Scientist: The target is a bacterial TlpA family protein disulfide reductase: MRNPLPVWRLLLLGCLALFSTASFSEPVDFELPGLDGKTHKLSDYRGKWVLVNYWATWCPPCREELPELEVFHSNHKDKDAVVLGVAFERIDKKRLSRFVKEQFLSYPILLGKPAADSELGKIPGLPTSFLISPSGEVAARQVGPLTADDLESFIANNAE

The starting minibinder is: QNIPLYKNPDKPNVYEDPYYIYYYVLYYVVVKVGDYDALEKMTKEELEELMKKYYEEWKKEYNQ

Predicted structure:
Amino acid sequence: MRNPLPVWRLLLLGCLALFSTASFSEPVDFELPGLDGKTHKLSDYRGKWVLVNYWATWCPPCREELPELEVFHSNHKDKDAVVLGVAFERIDKKRLSRFVKEQFLSYPILLGKPAADSELGKIPGLPTSFLISPSGEVAARQVGPLTADDLESFIANNAE
Amino acid sequence: QNIPLYKNPDKPNVYEDPYYIYYYVLYYVVVKVGDYDALEKMTKEELEELMKKYYEEWKKEYNQ
Repeated sequence: MRNPLPVWRLLLLGCLALFSTASFSEPVDFELPGLDGKTHKLSDYRGKWVLVNYWATWCPPCREELPELEVFHSNHKDKDAVVLGVAFERIDKKRLSRFVKEQFLSYPILLGKPAADSELGKIPGLPTSFLISPSGEVAARQVGPLTADDLESFIANNAE
Repeated sequence: QNIPLYKNPDKPNVYEDPYYIYYYVLYYVVVKVGDYDALEKMTKEELEELMKKYYEEWKKEYNQ
């Protein structure tokens, strides 16, 4: 006569494991339209570090960091990291496209809406940036300026 | 002074220079008011008075 308790106990443990795996360490995602006319999912960039930078064209400190983000993107886009710029403003696409061209930005520019929150976390001000690991987890968050050196140092120390 | 990016996914690193705080609070006002036409019509003085009103709320919400 077989003992049915082991089978039922395994099912209960499986249910508890599923419940436990609902912890808040899950990968993050979003889906946003880009200036390039494509829809971009954050999950399309798995396997690379992704700096998600929330900014606006009217934001002077945002504009001041753009060259640093461009340098970082240009140096990494073909290997281990990319930058995604999320414009958090209501702006005409032609005006934004012109601004991006005049600033010589080569990384994808996505269209967002001004909000206190994002799918990645709170946006207490601009600029706010989230560094997303190759597995899609939020690794760090910065409110305020970043440099290419800051990003490179972090990735080097966490490339494991 | 640089504040390097460090591994802290749950708590943001907030650069607290007055120049940056000004624009954090300006963004907060933009989000809370949501009326771009009204904000664009304000003088600098009017906008800054509005920002003073929202500054304490911003501090309580984001940088306690």

Colleague: Every structure and outcome here is predicted by a model, with no binding measured.

Scientist: What does Y19K do? Binder Y19, in helix 1, rests against target P61 and E64 and hydrogen-bonds to E64.

Colleague: It is strongly disfavored by the calculation, and the binder cannot be placed reliably. Lysine could pair with glutamate, but charge apparently cannot replace the ring and its hydroxyl.

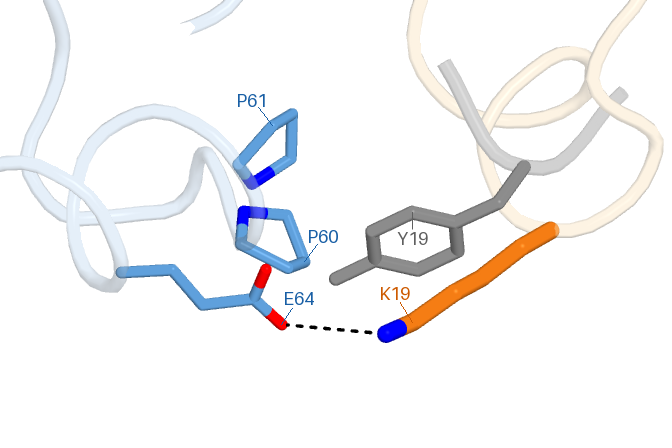
Y19K beside target P60, P61 and E64, with the old side chain gray, the new one orange and target residues blue. The close-ups each come from a single predicted structure, whose polar contacts are dashed; the text goes by what most predictions agree on, which may be fewer bonds.

Scientist: And Y15S? This loop tyrosine touches target P145 and shares a backbone hydrogen bond with V143.

Colleague: The mutant is a better predicted binder and becomes the template for further mutations. Serine keeps the backbone bond and adds a hydrogen bond to target Q142, which may outweigh losing P145. Binder P9 also gains a bond to target R141.

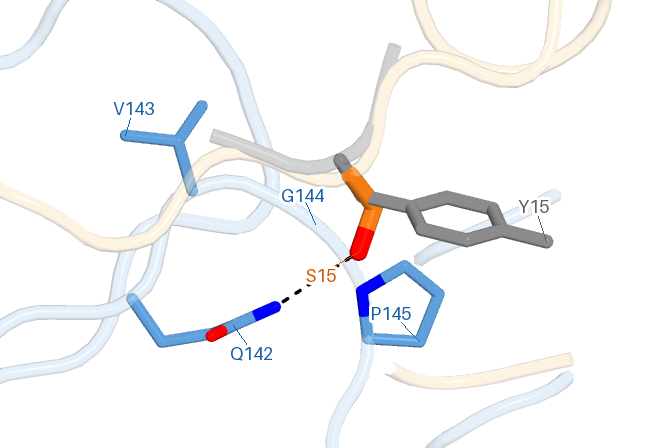
Y15S beside target Q142, V143 and P145.

Scientist: What about P9L, S15Y and Y27F together? Binder P9 bonds to target R141, and S15 to Q142 and V143. Binder Y27 lies among target W58, P114, I123 and L126 and bonds to the A115 backbone.

Colleague: The combination is computed to be neutral, so the template stays. L9 adds contacts with target V138 and A140, and Y15 trades Q142 for P145. F27 reaches target F88 but, lacking a hydroxyl, loses the A115 bond. Gains and losses may cancel.

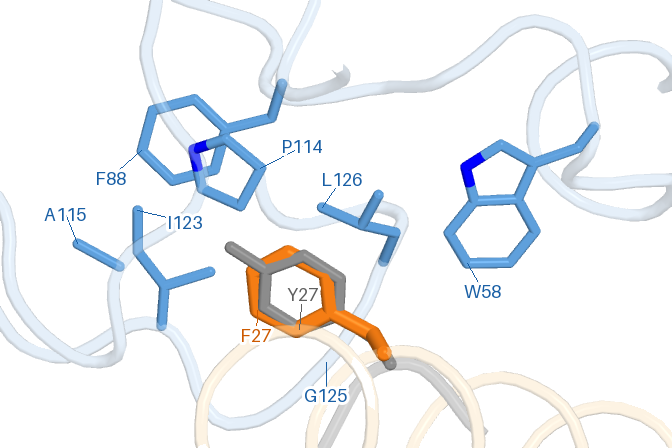
Y27F among target W58, F88, P114, A115 and L126.

Scientist: Suppose P9L and S15Y come with L39V instead? Binder L39, in helix 2, has no lasting target contact.

Colleague: That mutant outperforms in silico and becomes the template. L9 keeps the bond to target R141, Y15 regains P145, and V39 stays off the interface. Binder K7 gains a bond to target N158, and binder V30 meets target W58. No single mutation can be credited.

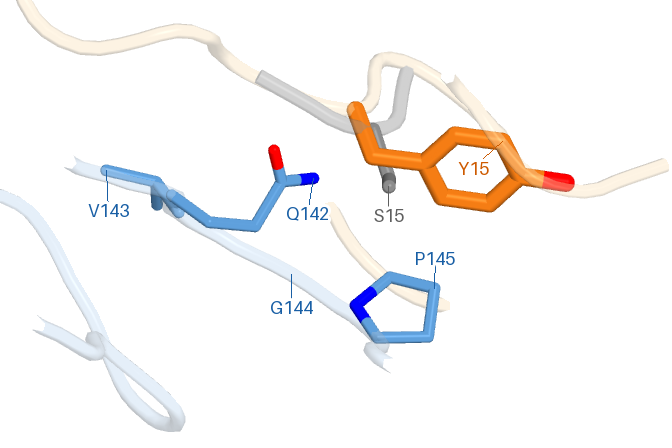
S15Y beside target Q142, V143 and P145.

Scientist: How does Y23D fare? Binder Y23, in helix 1, lies against target P60 and P61.

Colleague: It is expected to hurt badly, and no dependable binding mode emerges. A short, charged side chain is probably a poor cover for the nonpolar proline rings.

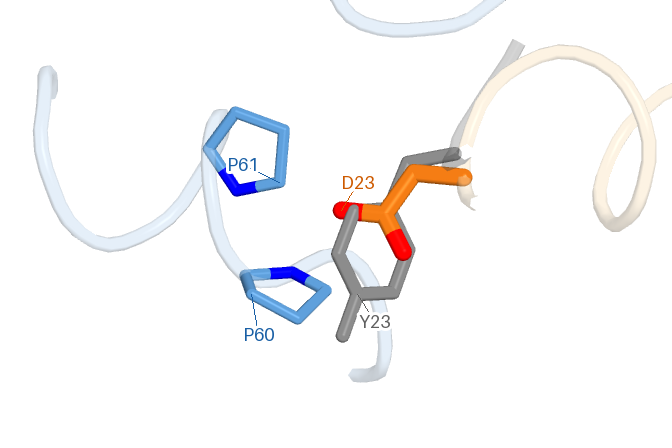
Y23D beside target P60 and P61.

Scientist: And P12I with N13V, in the loop? P12 touches target R141 and V143, while N13 hydrogen-bonds to Q142 and the V143 backbone.

Colleague: The pair is computed to be favorable and joins the template. I12 contacts target K122 and P124, V13 only grazes V143, and binder Y6 gains a backbone bond with target R141. The loop seems to settle differently, making up for the lost bonds.

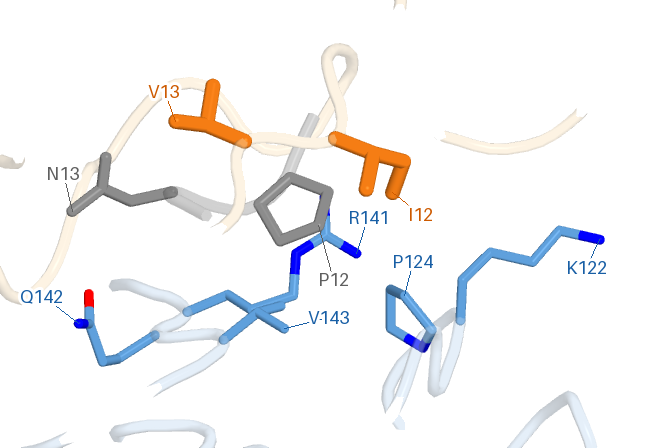
P12I and N13V near target K122, P124, R141, Q142 and V143.

Scientist: What of I3A, G34L and D35P? Binder I3 brushes target Q142. In the loop after helix 1, G34 makes a backbone hydrogen bond to target R90, which D35 also touches.

Colleague: This is a far poorer predicted binder, with no reliable placement. Replacing flexible glycine and adding rigid proline could distort that loop, though the mutations' effects are not separated.

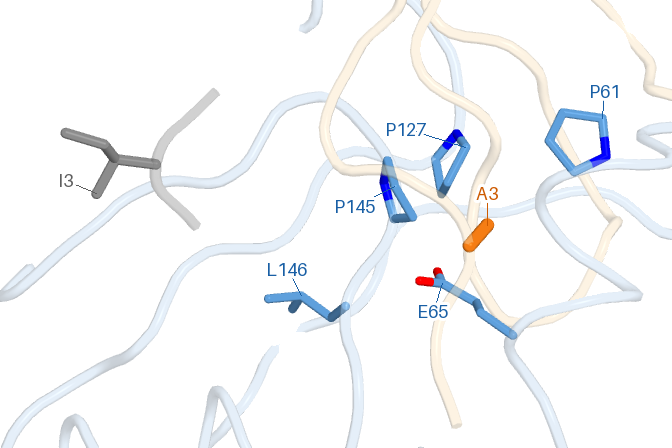
I3A overlaid on the template's pose, near target P61, P145 and L146.

Scientist: What happens with V14T? This loop valine sits against target V143.

Colleague: It underperforms in silico. Threonine makes no lasting contact, binder Y15 loses target V143 and P145, and binder L9 loses its bond to target R141. The side chains are similar in shape, so the added polarity probably unsettles the loop.

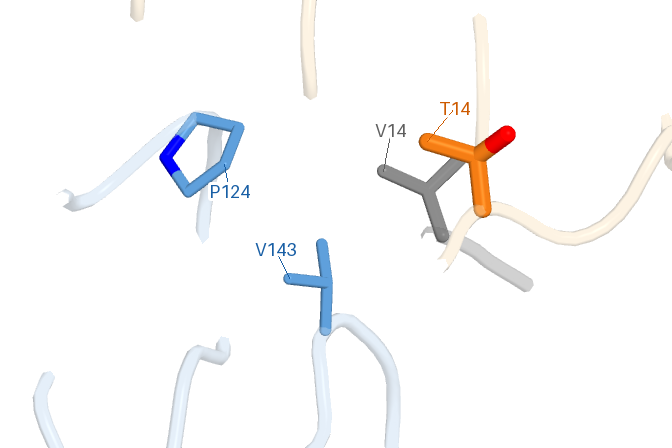
V14T near target P124 and V143.

Scientist: And G34Y alone, at the glycine that bonds to target R90?

Colleague: It is computed to be highly unfavorable, leaving the binder's position uncertain. As with the mutant containing G34L, the turn may need glycine's small size or unusual backbone angles.

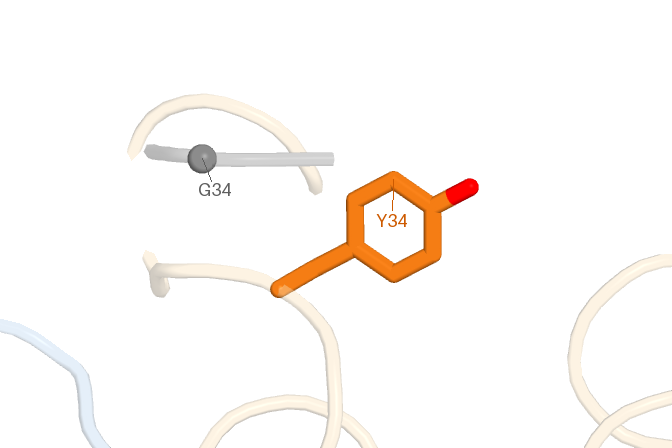
G34Y overlaid on the template's pose, with no target residue close enough to draw.

Scientist: How about L9V with Y23Q? In the template, L9 touches target V138, A140 and R141, and Y23 covers P60 and P61.

Colleague: The calculation strongly disfavors them. V9 keeps most of its contacts, but Q23 loses target P60, and binder Y19 lets go of target E64. That suggests position 23 is the larger problem.

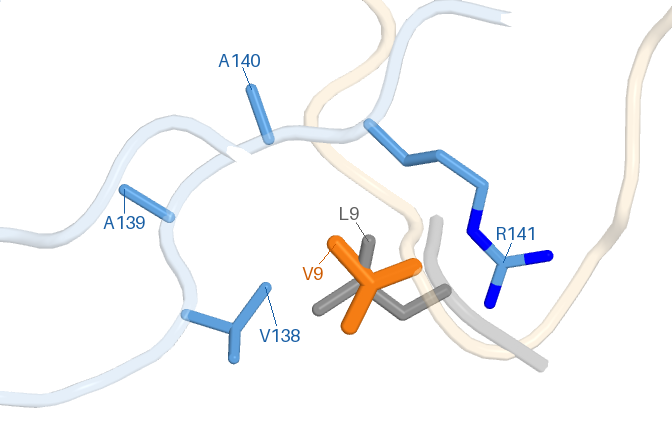
L9V beside target V138, A140 and R141.

Scientist: What about K7Y, Y23N and L26I? K7 touches target F154 and bonds to N158, Y23 covers the prolines, and L26 meets target W58.

Colleague: They underperform by a wide margin in silico. Y7 and I26 make only glancing contacts, while N23 bonds to the target L126 backbone but loses P60. Binder L5 also leaves target A140, L146 and F154, so lost nonpolar packing at several sites may be responsible.

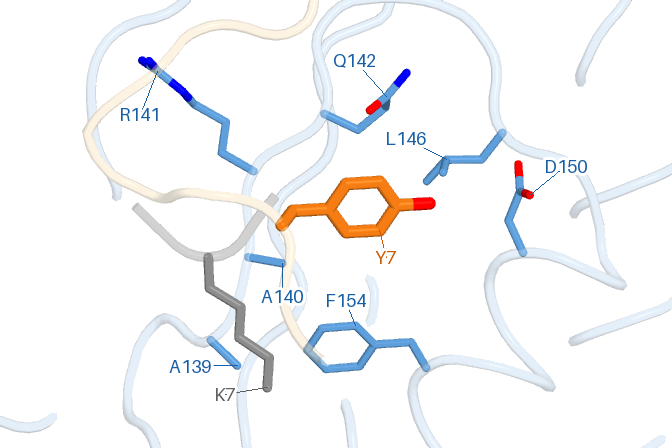
K7Y near target Q142, L146, D150 and F154.

Scientist: And L26T with D35Q? The old residues contact target W58 and R90, respectively.

Colleague: The pair is expected to hurt greatly, and the model finds no convincing complex. Threonine may cover the tryptophan less well, and glutamine removes a negative charge beside arginine. Either could matter.

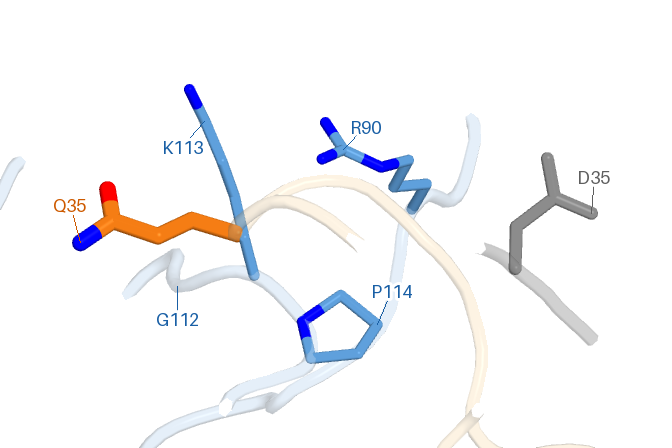
D35Q overlaid on the template's pose, near target R90, K113 and P114.

Scientist: What does Y23K do at the contact with target P60 and P61?

Colleague: It gives a much poorer predicted binder, without a trustworthy placement. Lysine is long, but its flexible, charged chain presumably cannot offer the prolines a flat face.

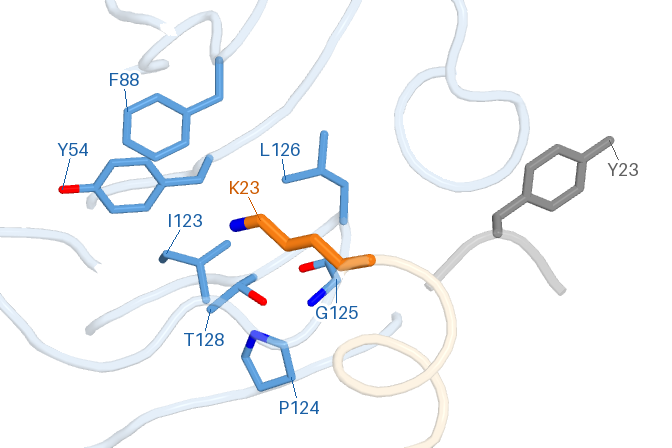
Y23K overlaid on the template's pose, with target Y54, F88, I123 and L126.

Scientist: And V30E with W58Y? Binder V30 touches target W58 and P114. The binder's own W58, in helix 3, bonds to the target P124 backbone.

Colleague: These are heavily disfavored by the calculation, which cannot settle on a bound arrangement. Glutamate puts charge against a nonpolar patch, and tyrosine might miss the backbone bond, but their shares are unknown.

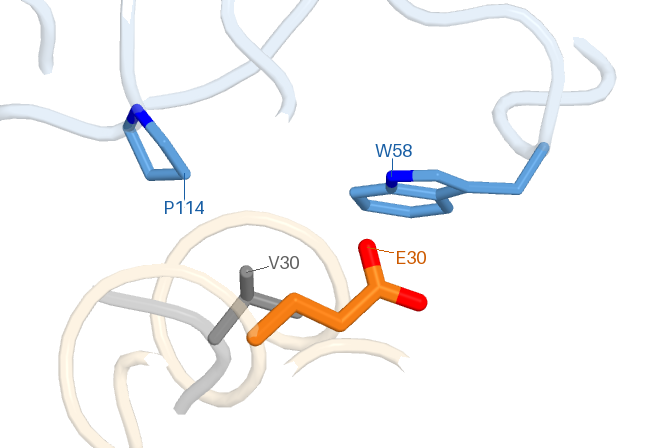
V30E overlaid on the template's pose, beside target W58 and P114.

Scientist: How does V31N compare? This helix 1 valine touches target P114 and A115.

Colleague: Predicted binding is about unchanged, and the template keeps valine. Asparagine only skims those residues and target R90, while binder Y28 gains a contact with target A116 and a bond to the I123 backbone, perhaps compensating.

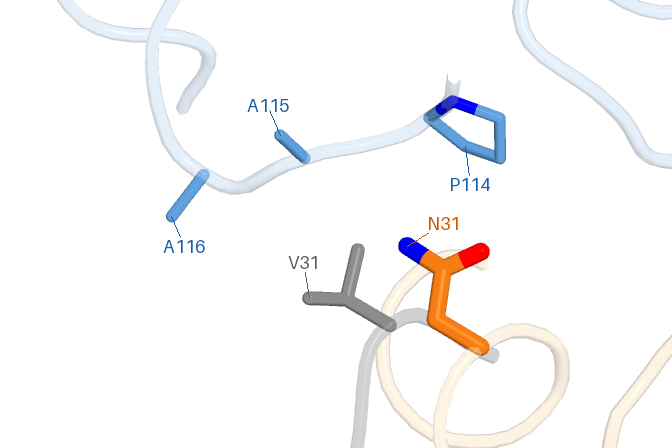
V31N beside target P114, A115 and A116.

Scientist: And Y6D? This loop tyrosine pairs backbone to backbone with target R141.

Colleague: It comes out roughly level in silico and is not kept. Aspartate retains that bond and adds a salt bridge to R141, but binder L9 loses its bond to the same arginine. One interaction may simply replace another.

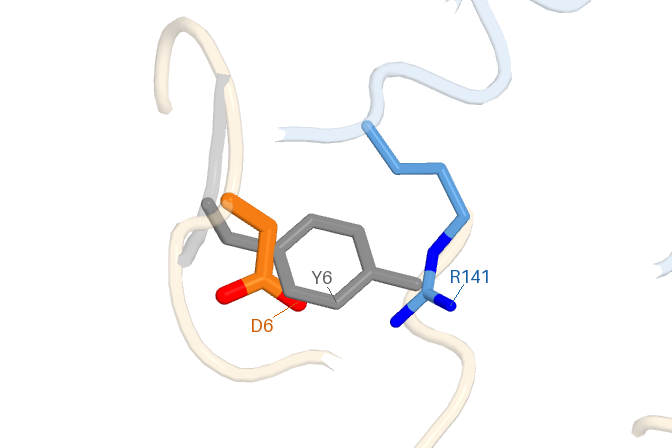
Y6D beside target R141.

Scientist: What about Y19L, where tyrosine meets target P61 and E64?

Colleague: It is computed to be very unfavorable. Leucine makes no persistent target contact. Taken with Y19K, this suggests the site needs tyrosine's combination of reach, ring and hydroxyl.

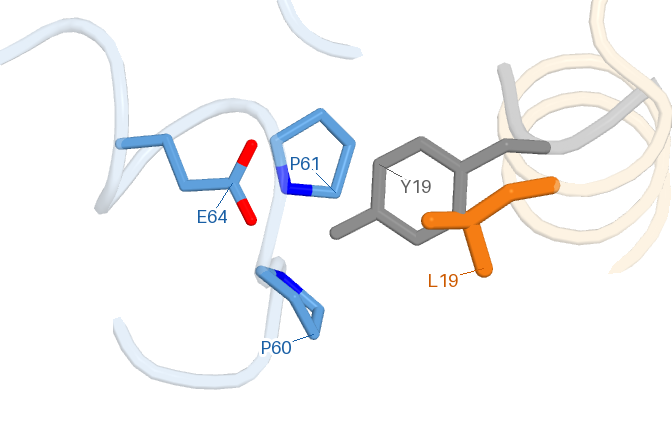
Y19L near target P60, P61 and E64.

Scientist: And Y23I, at the tyrosine over target P60 and P61?

Colleague: It underperforms severely in silico, with no well-defined complex. Nonpolar character alone seems insufficient, so the broad aromatic ring is probably what suits the prolines.

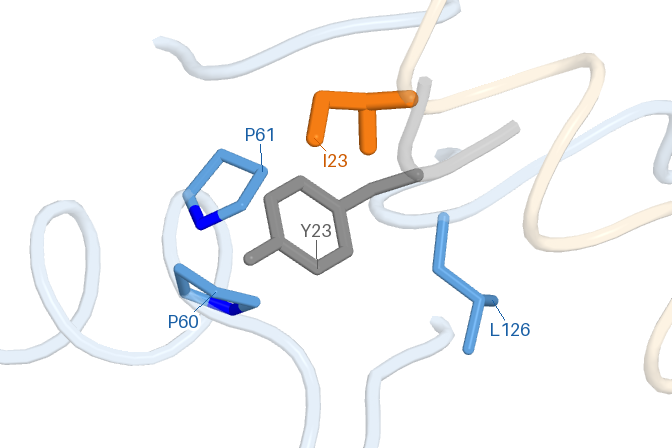
Y23I near target P60, P61 and L126.

Scientist: Which design ranks highest overall?

Colleague: The template carrying P9L, P12I, N13V and L39V, with Y15 restored. It is a far better predicted binder than the start, with a confidently modelled interface: QNIPLYKNLDKIVVYEDPYYIYYYVLYYVVVKVGDYDAVEKMTKEELEELMKKYYEEWKKEYNQ

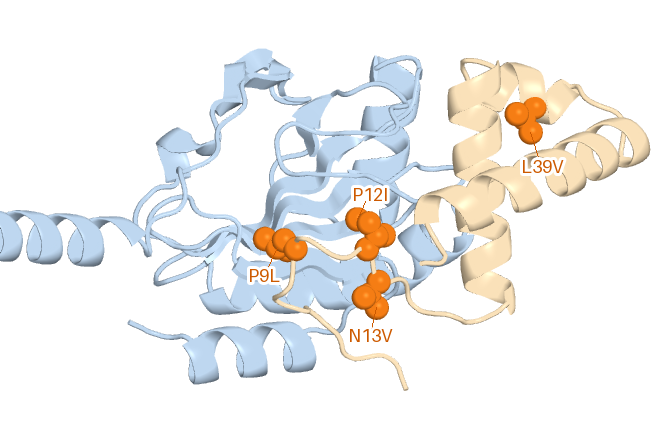
The final complex, with the target pale blue, the binder pale orange and side chains that differ from the start as orange spheres.

Scientist: What does this target want from a binder?

Colleague: The predictions most clearly favor tyrosines at binder positions 19 and 23, covering target P60 and P61 and bonding to E64. Further along helix 1, Y27 and the nonpolar L26 and V30 gather around target W58, though these are varied only in combinations. Binder Y20 and Y24 also line the modelled interface but are never varied.

In the binder's opening loop, the predictions favor nonpolar V14 and the I12 and V13 pair. The best model also has backbone bonds to target R141 and V143, binder L5 against target L146 and F154, and binder L9 against target V138 and A140. Binder positions 6, 15 and 31 tolerate the polar replacements tried.

The calculations argue against replacing Y19 or Y23 with charged or aliphatic residues, making position 14 polar, or putting bulk in place of G34. Less directly, they warn against polar residues at binder positions 23, 26 and 30.